# A nanobody against a Cytophagales plasmid stabilization protein

The target, a plasmid stabilization protein from Cytophagales: MQVYITPRAERNFDSIVDDIKQKWGQKTAKEFIQKVDEIFKLLKNYPLMGQVENNDIRGFQLSRQTRILYRIRDNKIIVLSFFDVRQDPKKKLG

The starting binder, a nanobody of 119 residues: EVQLVESGGGLVQPGRSLTLSCAASGFTSFGFSAGWYRQAPGKQRELVAAIRFGGTEYADSVKGRFTISRDNAKNSIYLQMNSLRPEDTALYYCARITRLGGTYEYFYWGQGTQVTVSS

Backbone model:
């Protein structure tokens, strides 16, 4: 099963990486990117591991600060957003 | 871990075409953003083409001649190079990149594939 990313999720990811690099440097940003890659590898093998949030949307807690929202459609894993509690709580209302 | 493997380089005559391929080992390495860089002898490494969800960007020197594309099912990106010129001679690298502050920064490289354009 393949993992796909929406434009919104791509923007979310870029913003989180930028914040990490600014606060903690490039090494820490690279570690976050590697963590996301490992979680996506895990999702390919265990697509149902995320907690059901709403309808066909699932959530997975990447870290204490970052949550991934995704759905499964047509044998695809579609990542809908990355949410980081340090950035903007109002973006949860999606 | 992420590994990037470039292929498709070679010796070609001016005006001919080549297609470069880059395969990522792992499940999702090119699902976000990727690009092709090149480094000619005695020059700095430069971005040639970048691909993101729904969009592409090109260096001015290759616009209209080169096309970047992505196949998510194969975890691969490609660079179609048409109308090759001697100035395109370089070691070509694929990279996993992200956009920061209006520019692209790279986090992973392949070993590169050599493209030589000469008579």
């Amino acid at each position: 099963m393949q993992v796909y990313i929406t434009p919104r999720a791509e923007r979310n990811f870029d913003s989180i990486v930028d914040d990490i690099k600014q606060k903690w440097g490039q090494k820490t940003a690279k570690e976050f990117i590697q963590k996301v890659d490992e979680i996506f590898k895990l999702l390919k093998n265990y697509p149902l591991m995320g907690q059901v949030e709403n309808n066909d949307i699932r959530g997975f807690q990447l870290s204490r600060q970052t949550r991934i929202l995704y759905r499964i459609r047509d044998n695809k894993i579609i990542v809908l957003s990355f949410f980081d509690v340090r950035q903007d709580p109002k973006k949860k209302l999606g | 871990e992420v590994q990037l493997v470039e292929s498709g380089g070679g010796l070609v005559q001016p005006g001919r075409s080549l297609t470069l391929s880059c395969a990522a080992s792992g499940f999702t390495s090119f699902g976000f953003s990727a690009g092709w860089y090149r480094q000619a002898p005695g020059k700095q490494r430069e971005l040639v083409a970048a691909i993101r969800f729904g969009g592409t960007e090109y260096a001015d020197s290759v616009k209209g001649r080169f096309t970047i594309s992505r196949d998510n099912a194969k975890n691969s990106i490609y660079l179609q190079m048409n109308s090759l010129r001697p100035e395109d001679t370089a070691l070509y690298y694929c990279a996993r990149i992200t956009r920061l502050g209006g520019t692209y920064e790279y986090f992973y490289w392949g070993q590169g594939t050599q493209v030589t354009v000469s008579s």

The site spans a short target strand at V3 to I5 and helical stretches running roughly from P7 to K21 and from Q26 to K41. Numbering is sequential along each chain and follows no antibody scheme. However plausible they look, the structures and binding effects here are computed, not measured.

Each round mutates the baseline, meaning the best design so far, and is judged against it. All mutations are in the binder.

## CDR1 and CDR2

Q: Following F27->V, how does predicted binding compare with the baseline?

A: It is comparable, and the starting design stays. In CDR1, F27 rests against target K41 and K44, whereas the smaller valine only grazes target D37. The ring's contact with those lysines seems to add little.

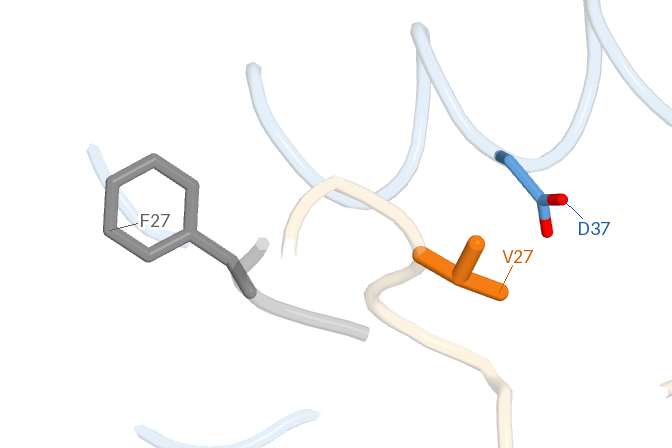
F27->V near target D37, with the old binder laid onto the new pose, the old side chain gray, the new one orange and the target's residues blue. Only one of the repeated predictions is pictured each time, with dashes for its possible hydrogen bonds; the text counts only contacts that most of the models share.

Q: The R52->V variant and the baseline are predicted to bind about equally. True or false?

A: False; the variant is predicted to bind worse and is dropped. R52 in CDR2 lies against target E10 and forms a salt bridge with D14. The variant cannot be placed reliably on the target, but valine lacks both the reach and the charge to pair with these acids.

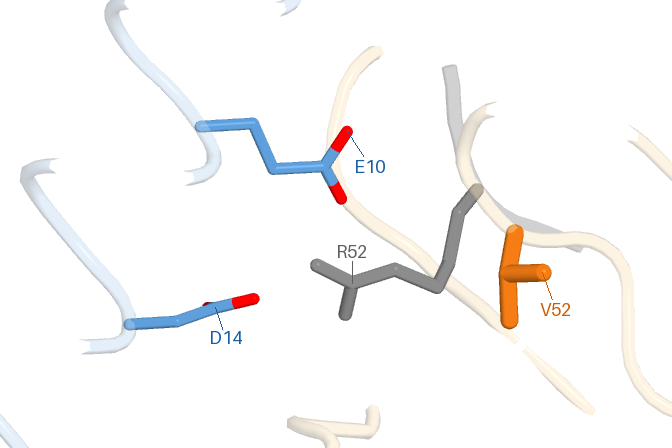
R52->V beside target E10 and D14.

Q: Is a gain, a loss or no change in binding expected from R52->E?

A: A loss, so R52 stays. Again the pose is uncertain. Glutamate would bring negative charge toward target E10 and D14, but since neutral valine also fares worse, losing arginine's interactions is the likely common cause.

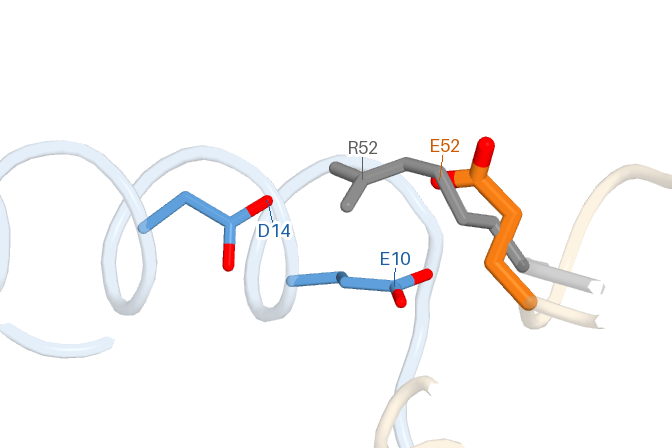
R52->E beside target E10 and D14.

## Across the CDR loops

Q: If F27->Q + T98->R were the only differences from the baseline, would modelled binding remain the same?

A: No, it would decrease, and neither is kept. The pair replaces the ring beside target K41 and K44 and a CDR3 threonine that skims target F13, D14 and V17. Arginine might crowd that spot, but without a dependable structure or separate tests, neither mutation can be blamed.

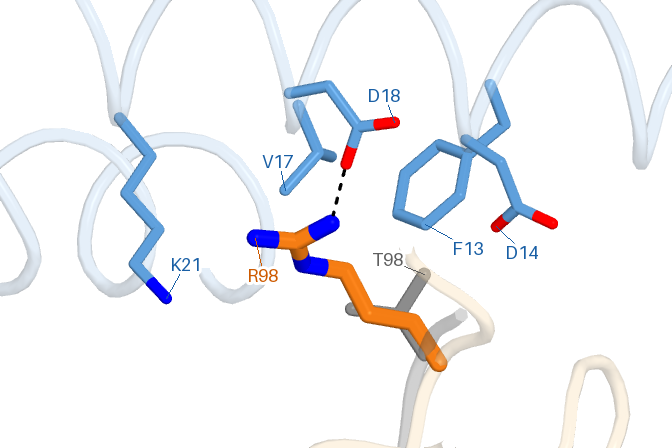
T98->R with target F13, D14, V17, D18 and K21.

Q: After G31->L + R52->E, how does the binder compare with the baseline?

A: It is predicted to bind worse and is set aside. G31 in CDR1 makes only faint contact with target I5, and the variant's contacts are unresolved. Since R52->E is unfavorable alone, this round says little about leucine at position 31.

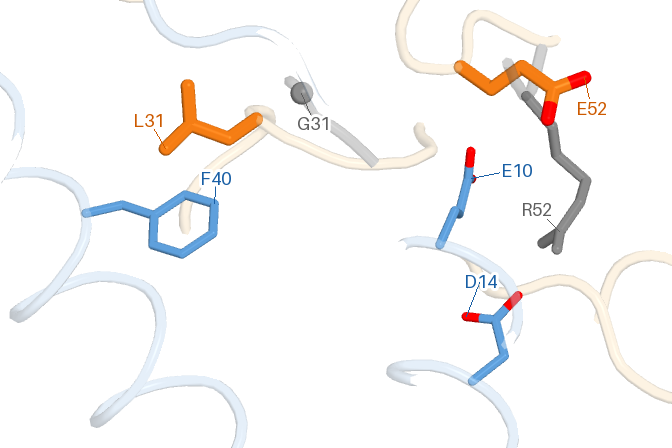
G31->L + R52->E with target E10, D14 and F40.

Q: F32->M + T98->L leaves predicted binding about where it is. True or false?

A: True, and the baseline stands. F32 in CDR1 sits among target I5, F13, V36, F40 and F82, of which methionine retains F13 and F40. Leucine settles against target F13, D14 and V17, which threonine only skims, while binder F53 loses its backbone hydrogen bond to target E10. The gains and losses may cancel.

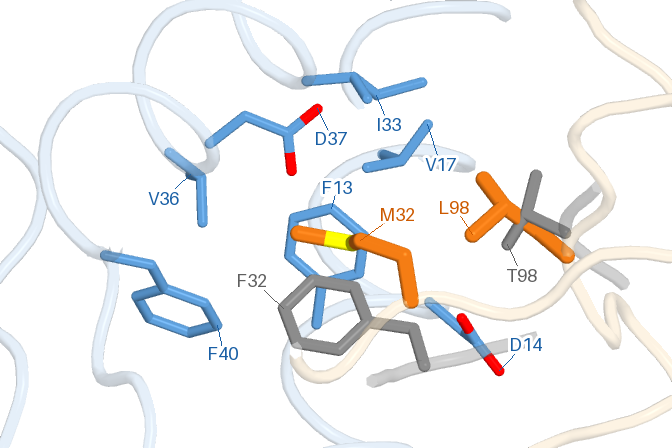
F32->M + T98->L among target F13, D14, V17, I33, V36, D37 and F40.

Q: Gain, loss or no change from F32->K + R96->F?

A: A predicted loss, so both are discarded. No trustworthy pose emerges. Lysine would bring a charge into the hydrophobic patch around target F40, and phenylalanine cannot make the salt bridge from CDR3's R96 to target D37. Either could contribute.

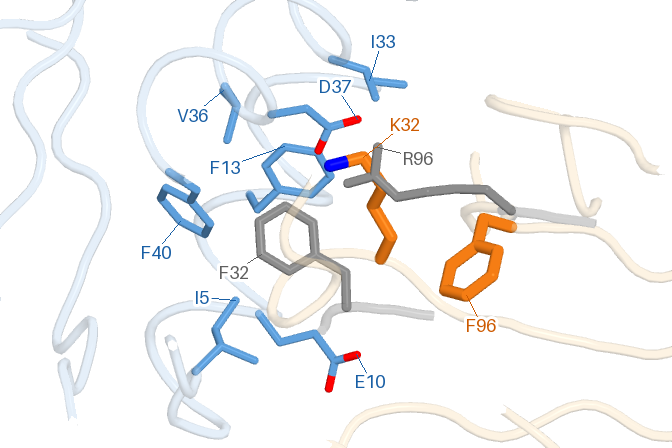
F32->K + R96->F, laid onto the earlier design's pose, with target I5, E10, F13, I33, V36, D37 and F40.

Q: With S33->Y + E105->W as the only changes, would computed binding hold steady?

A: No, it would fall, and the baseline is unchanged. S33 in CDR1 hydrogen-bonds to target E10, and E105 in CDR3 forms a salt bridge with target K21. Where the variant sits is unclear; bulky rings may disrupt either polar pairing.

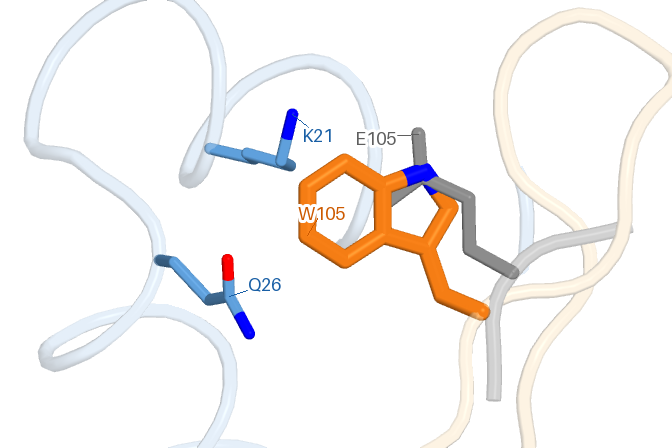
E105->W near target K21 and Q26.

Q: Following G31->Y + L100->Y, how does binding compare with the baseline?

A: It is predicted to be better, and this variant becomes the baseline. Y31 reaches target V3, whereas glycine only brushes I5. In CDR3, Y100 keeps leucine's contact with target D18 and adds S15. Nearby, binder T98 closes in on target D14 and V17, and binder R99 gains a backbone hydrogen bond to D14. Broader coverage probably helps, though the credit cannot be divided between the tyrosines.

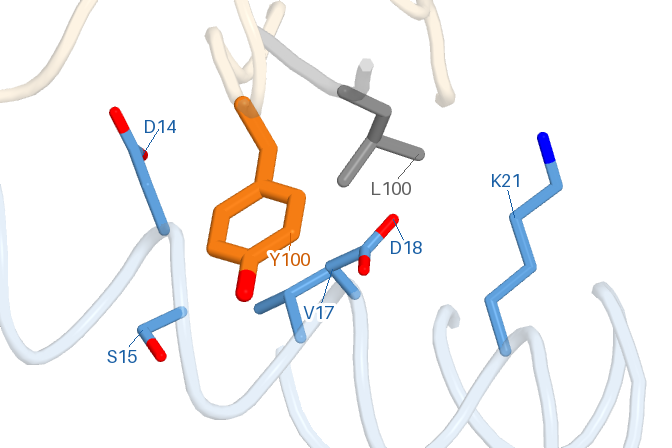
L100->Y with target D14, S15, V17, D18 and K21.

## CDR2 beside the target strand

Q: The F53->V variant and the baseline are expected to bind about equally. True or false?

A: False; the variant is expected to bind better and is carried forward. In the current baseline, F53 contacts target P7 and makes a backbone hydrogen bond to E10. Valine keeps both and also nestles against target I5 and E10, while binder F32 gains contact with E10. A compact, branched side chain seems to fit this corner better than a ring.

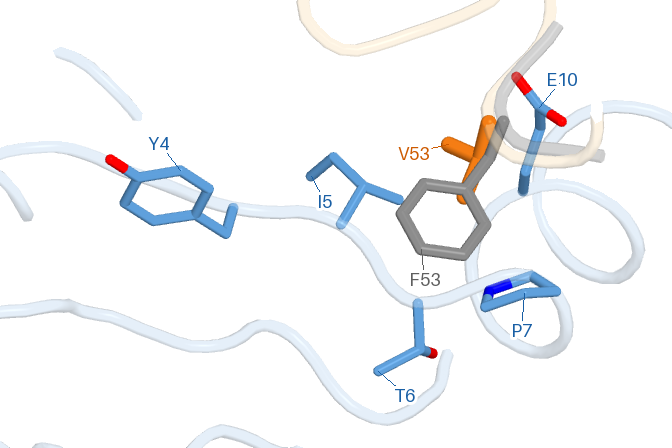
F53->V with target Y4, I5, T6, P7 and E10.

## CDR3 and CDR1 along the target helices

Q: Gain, loss or no change from R96->Y + Y106->P?

A: A predicted gain, and both CDR3 mutations join the baseline. Position 96 trades its salt bridge with target D37 for contact with I33. Position 106 gives up a backbone hydrogen bond to target Q26 and now hardly meets it.

CDR1 also changes partners: binder T28 gains hydrogen bonds to target D37, binder F27 leaves target E38 and K41 for I33, and binder Y31 loosens from target V3. Removing arginine may free D37 for CDR1, but proline could also matter by shaping CDR3.

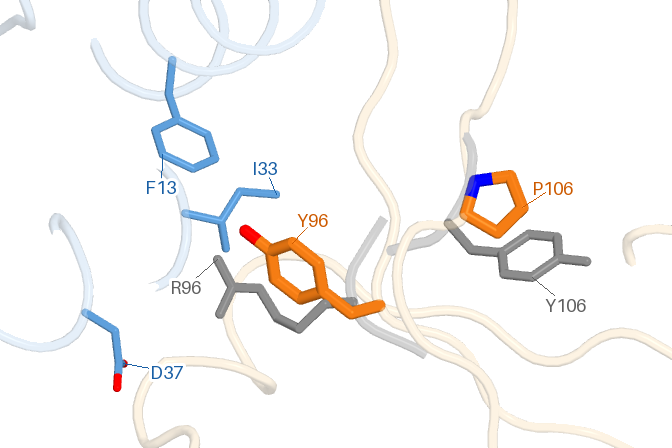
R96->Y + Y106->P with target F13, I33 and D37.

Q: If F107->Y were the only difference, would predicted binding remain the same?

A: Yes, about the same, so F107 stays. This CDR3 ring lies among target V17, K21, Q26, A29 and I33, and its residue makes a backbone hydrogen bond to K30. Tyrosine preserves all of this and also leans on K30. Its hydroxyl appears tolerated, with no clear benefit.

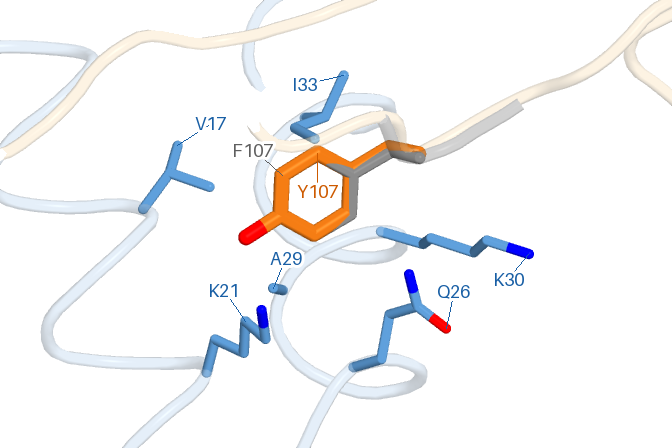
F107->Y among target V17, K21, Q26, A29, K30 and I33.

Q: After Y31->F + Y96->R, how does the binder stand against the baseline?

A: It is modelled to bind worse, so both tyrosines stay. F31 meets target F40, whereas Y31 only brushes Q2 and V3. R96 leaves target I33 and recovers its salt bridge with D37, while binder T28 and S29 each lose a hydrogen bond to that aspartate. This fits competition for D37, although the change at position 31 may contribute.

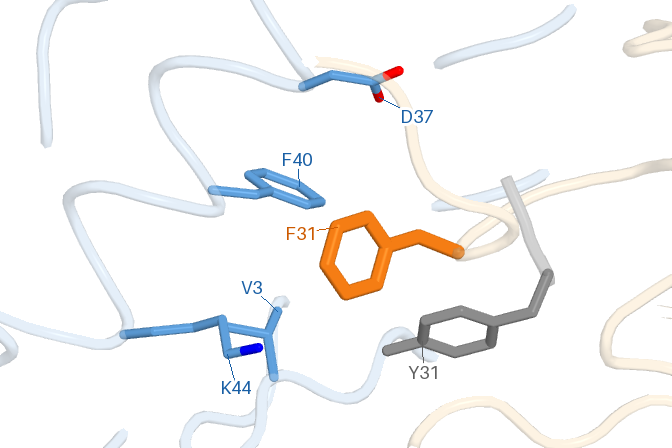
Y31->F, with the old binder laid onto the new pose, near target V3, D37, F40 and K44.

Q: S29->M + F107->L matches the baseline in predicted binding. True or false?

A: False; predicted binding is weaker, and the pair is dropped. In CDR1, M29 loses serine's side-chain hydrogen bond to target D37 but lies against F13, V36, D37 and F40. L107 holds only target Q26 and the backbone bond to K30. Losing the ring may outweigh methionine's added contacts, though this round does not separate them.

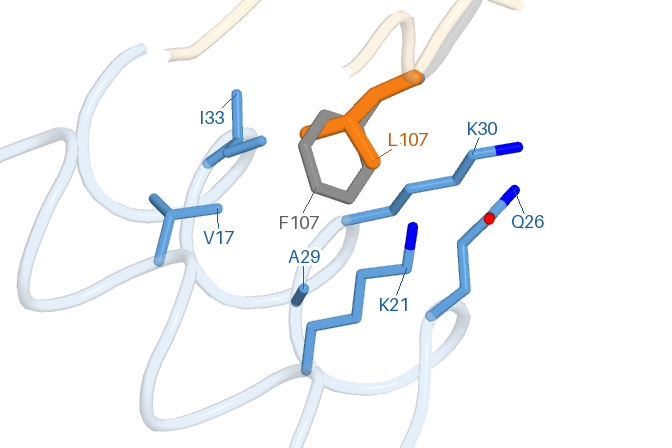
F107->L with target V17, K21, Q26, A29, K30 and I33.

Q: Gain, loss or no change from F107->S?

A: A large predicted loss, so F107 is retained. Serine scarcely reaches target K21, Q26, K30 and I33, and the backbone bond to K30 disappears. Binder E105 also stops resting against target K21, and binder Y108 loses its hydrogen bond to target Q34. Together with the tyrosine and leucine results, this suggests that an aromatic ring fills the space between the helices and steadies its neighbors.

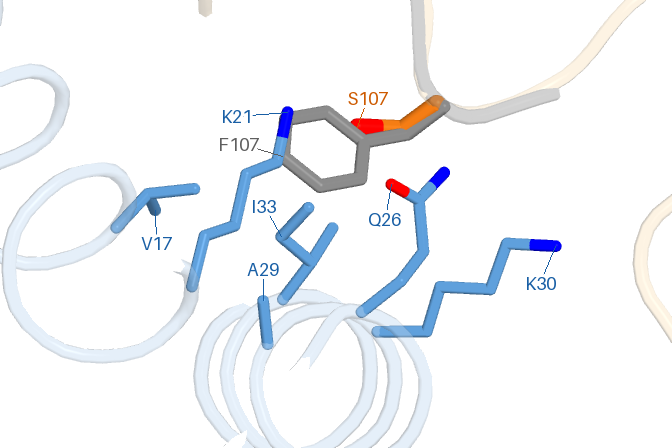
F107->S with target V17, K21, Q26, A29, K30 and I33.

Q: If Y108->E were the only change, would computed binding stay the same?

A: No, it would drop sharply, and Y108 stays. Glutamate still lies against target K30 and even forms a salt bridge with it, but loses tyrosine's hydrogen bond to target Q34. Binder F107 also loses contact with target V17 and K21. The new charge pair apparently cannot make up for a less well seated CDR3.

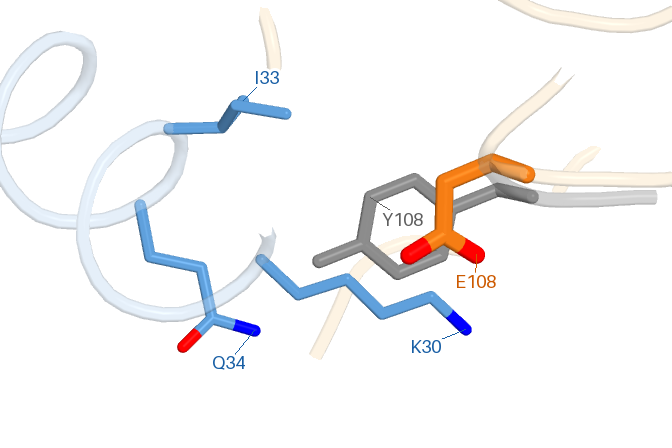
Y108->E beside target K30, I33 and Q34.

## The whole interface

The best design carries G31->Y + F53->V + R96->Y + L100->Y + Y106->P and is predicted to bind far better than the start.

Its sequence: EVQLVESGGGLVQPGRSLTLSCAASGFTSFYFSAGWYRQAPGKQRELVAAIRVGGTEYADSVKGRFTISRDNAKNSIYLQMNSLRPEDTALYYCAYITRYGGTYEPFYWGQGTQVTVSS

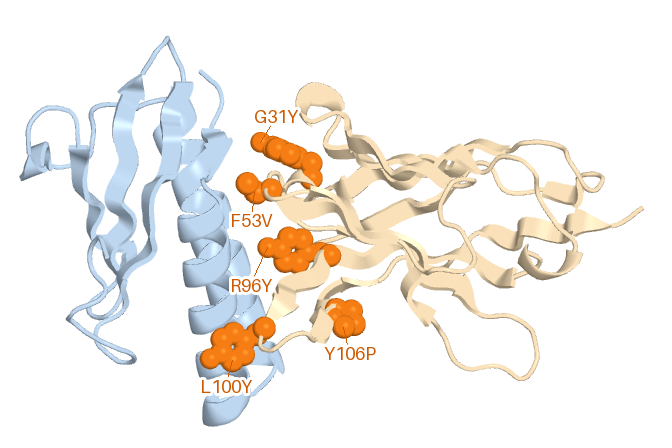
The whole final complex, with the target pale blue, the binder pale orange and the side chains that differ from the start as orange spheres.

The predictions favor an aromatic ring at binder position 107, either phenylalanine or tyrosine, between target V17 and I33, with binder Y108 beside it meeting target K30 and Q34. In CDR2, they favor a long, positive R52 facing target E10 and D14, and a compact V53 against target I5 and P7.

Paired mutations give less specific support to binder Y31 with Y100, and to Y96 with P106, which leaves target D37 hydrogen-bonded to binder T28 and S29. The modelled interface also keeps binder F32 on the hydrophobic patch around target F40, and binder E105 paired with target K21.

The predictions argue against valine or glutamate at binder position 52 and, most strongly, against a small polar residue at 107 or an acid at 108, even one that gains a salt bridge.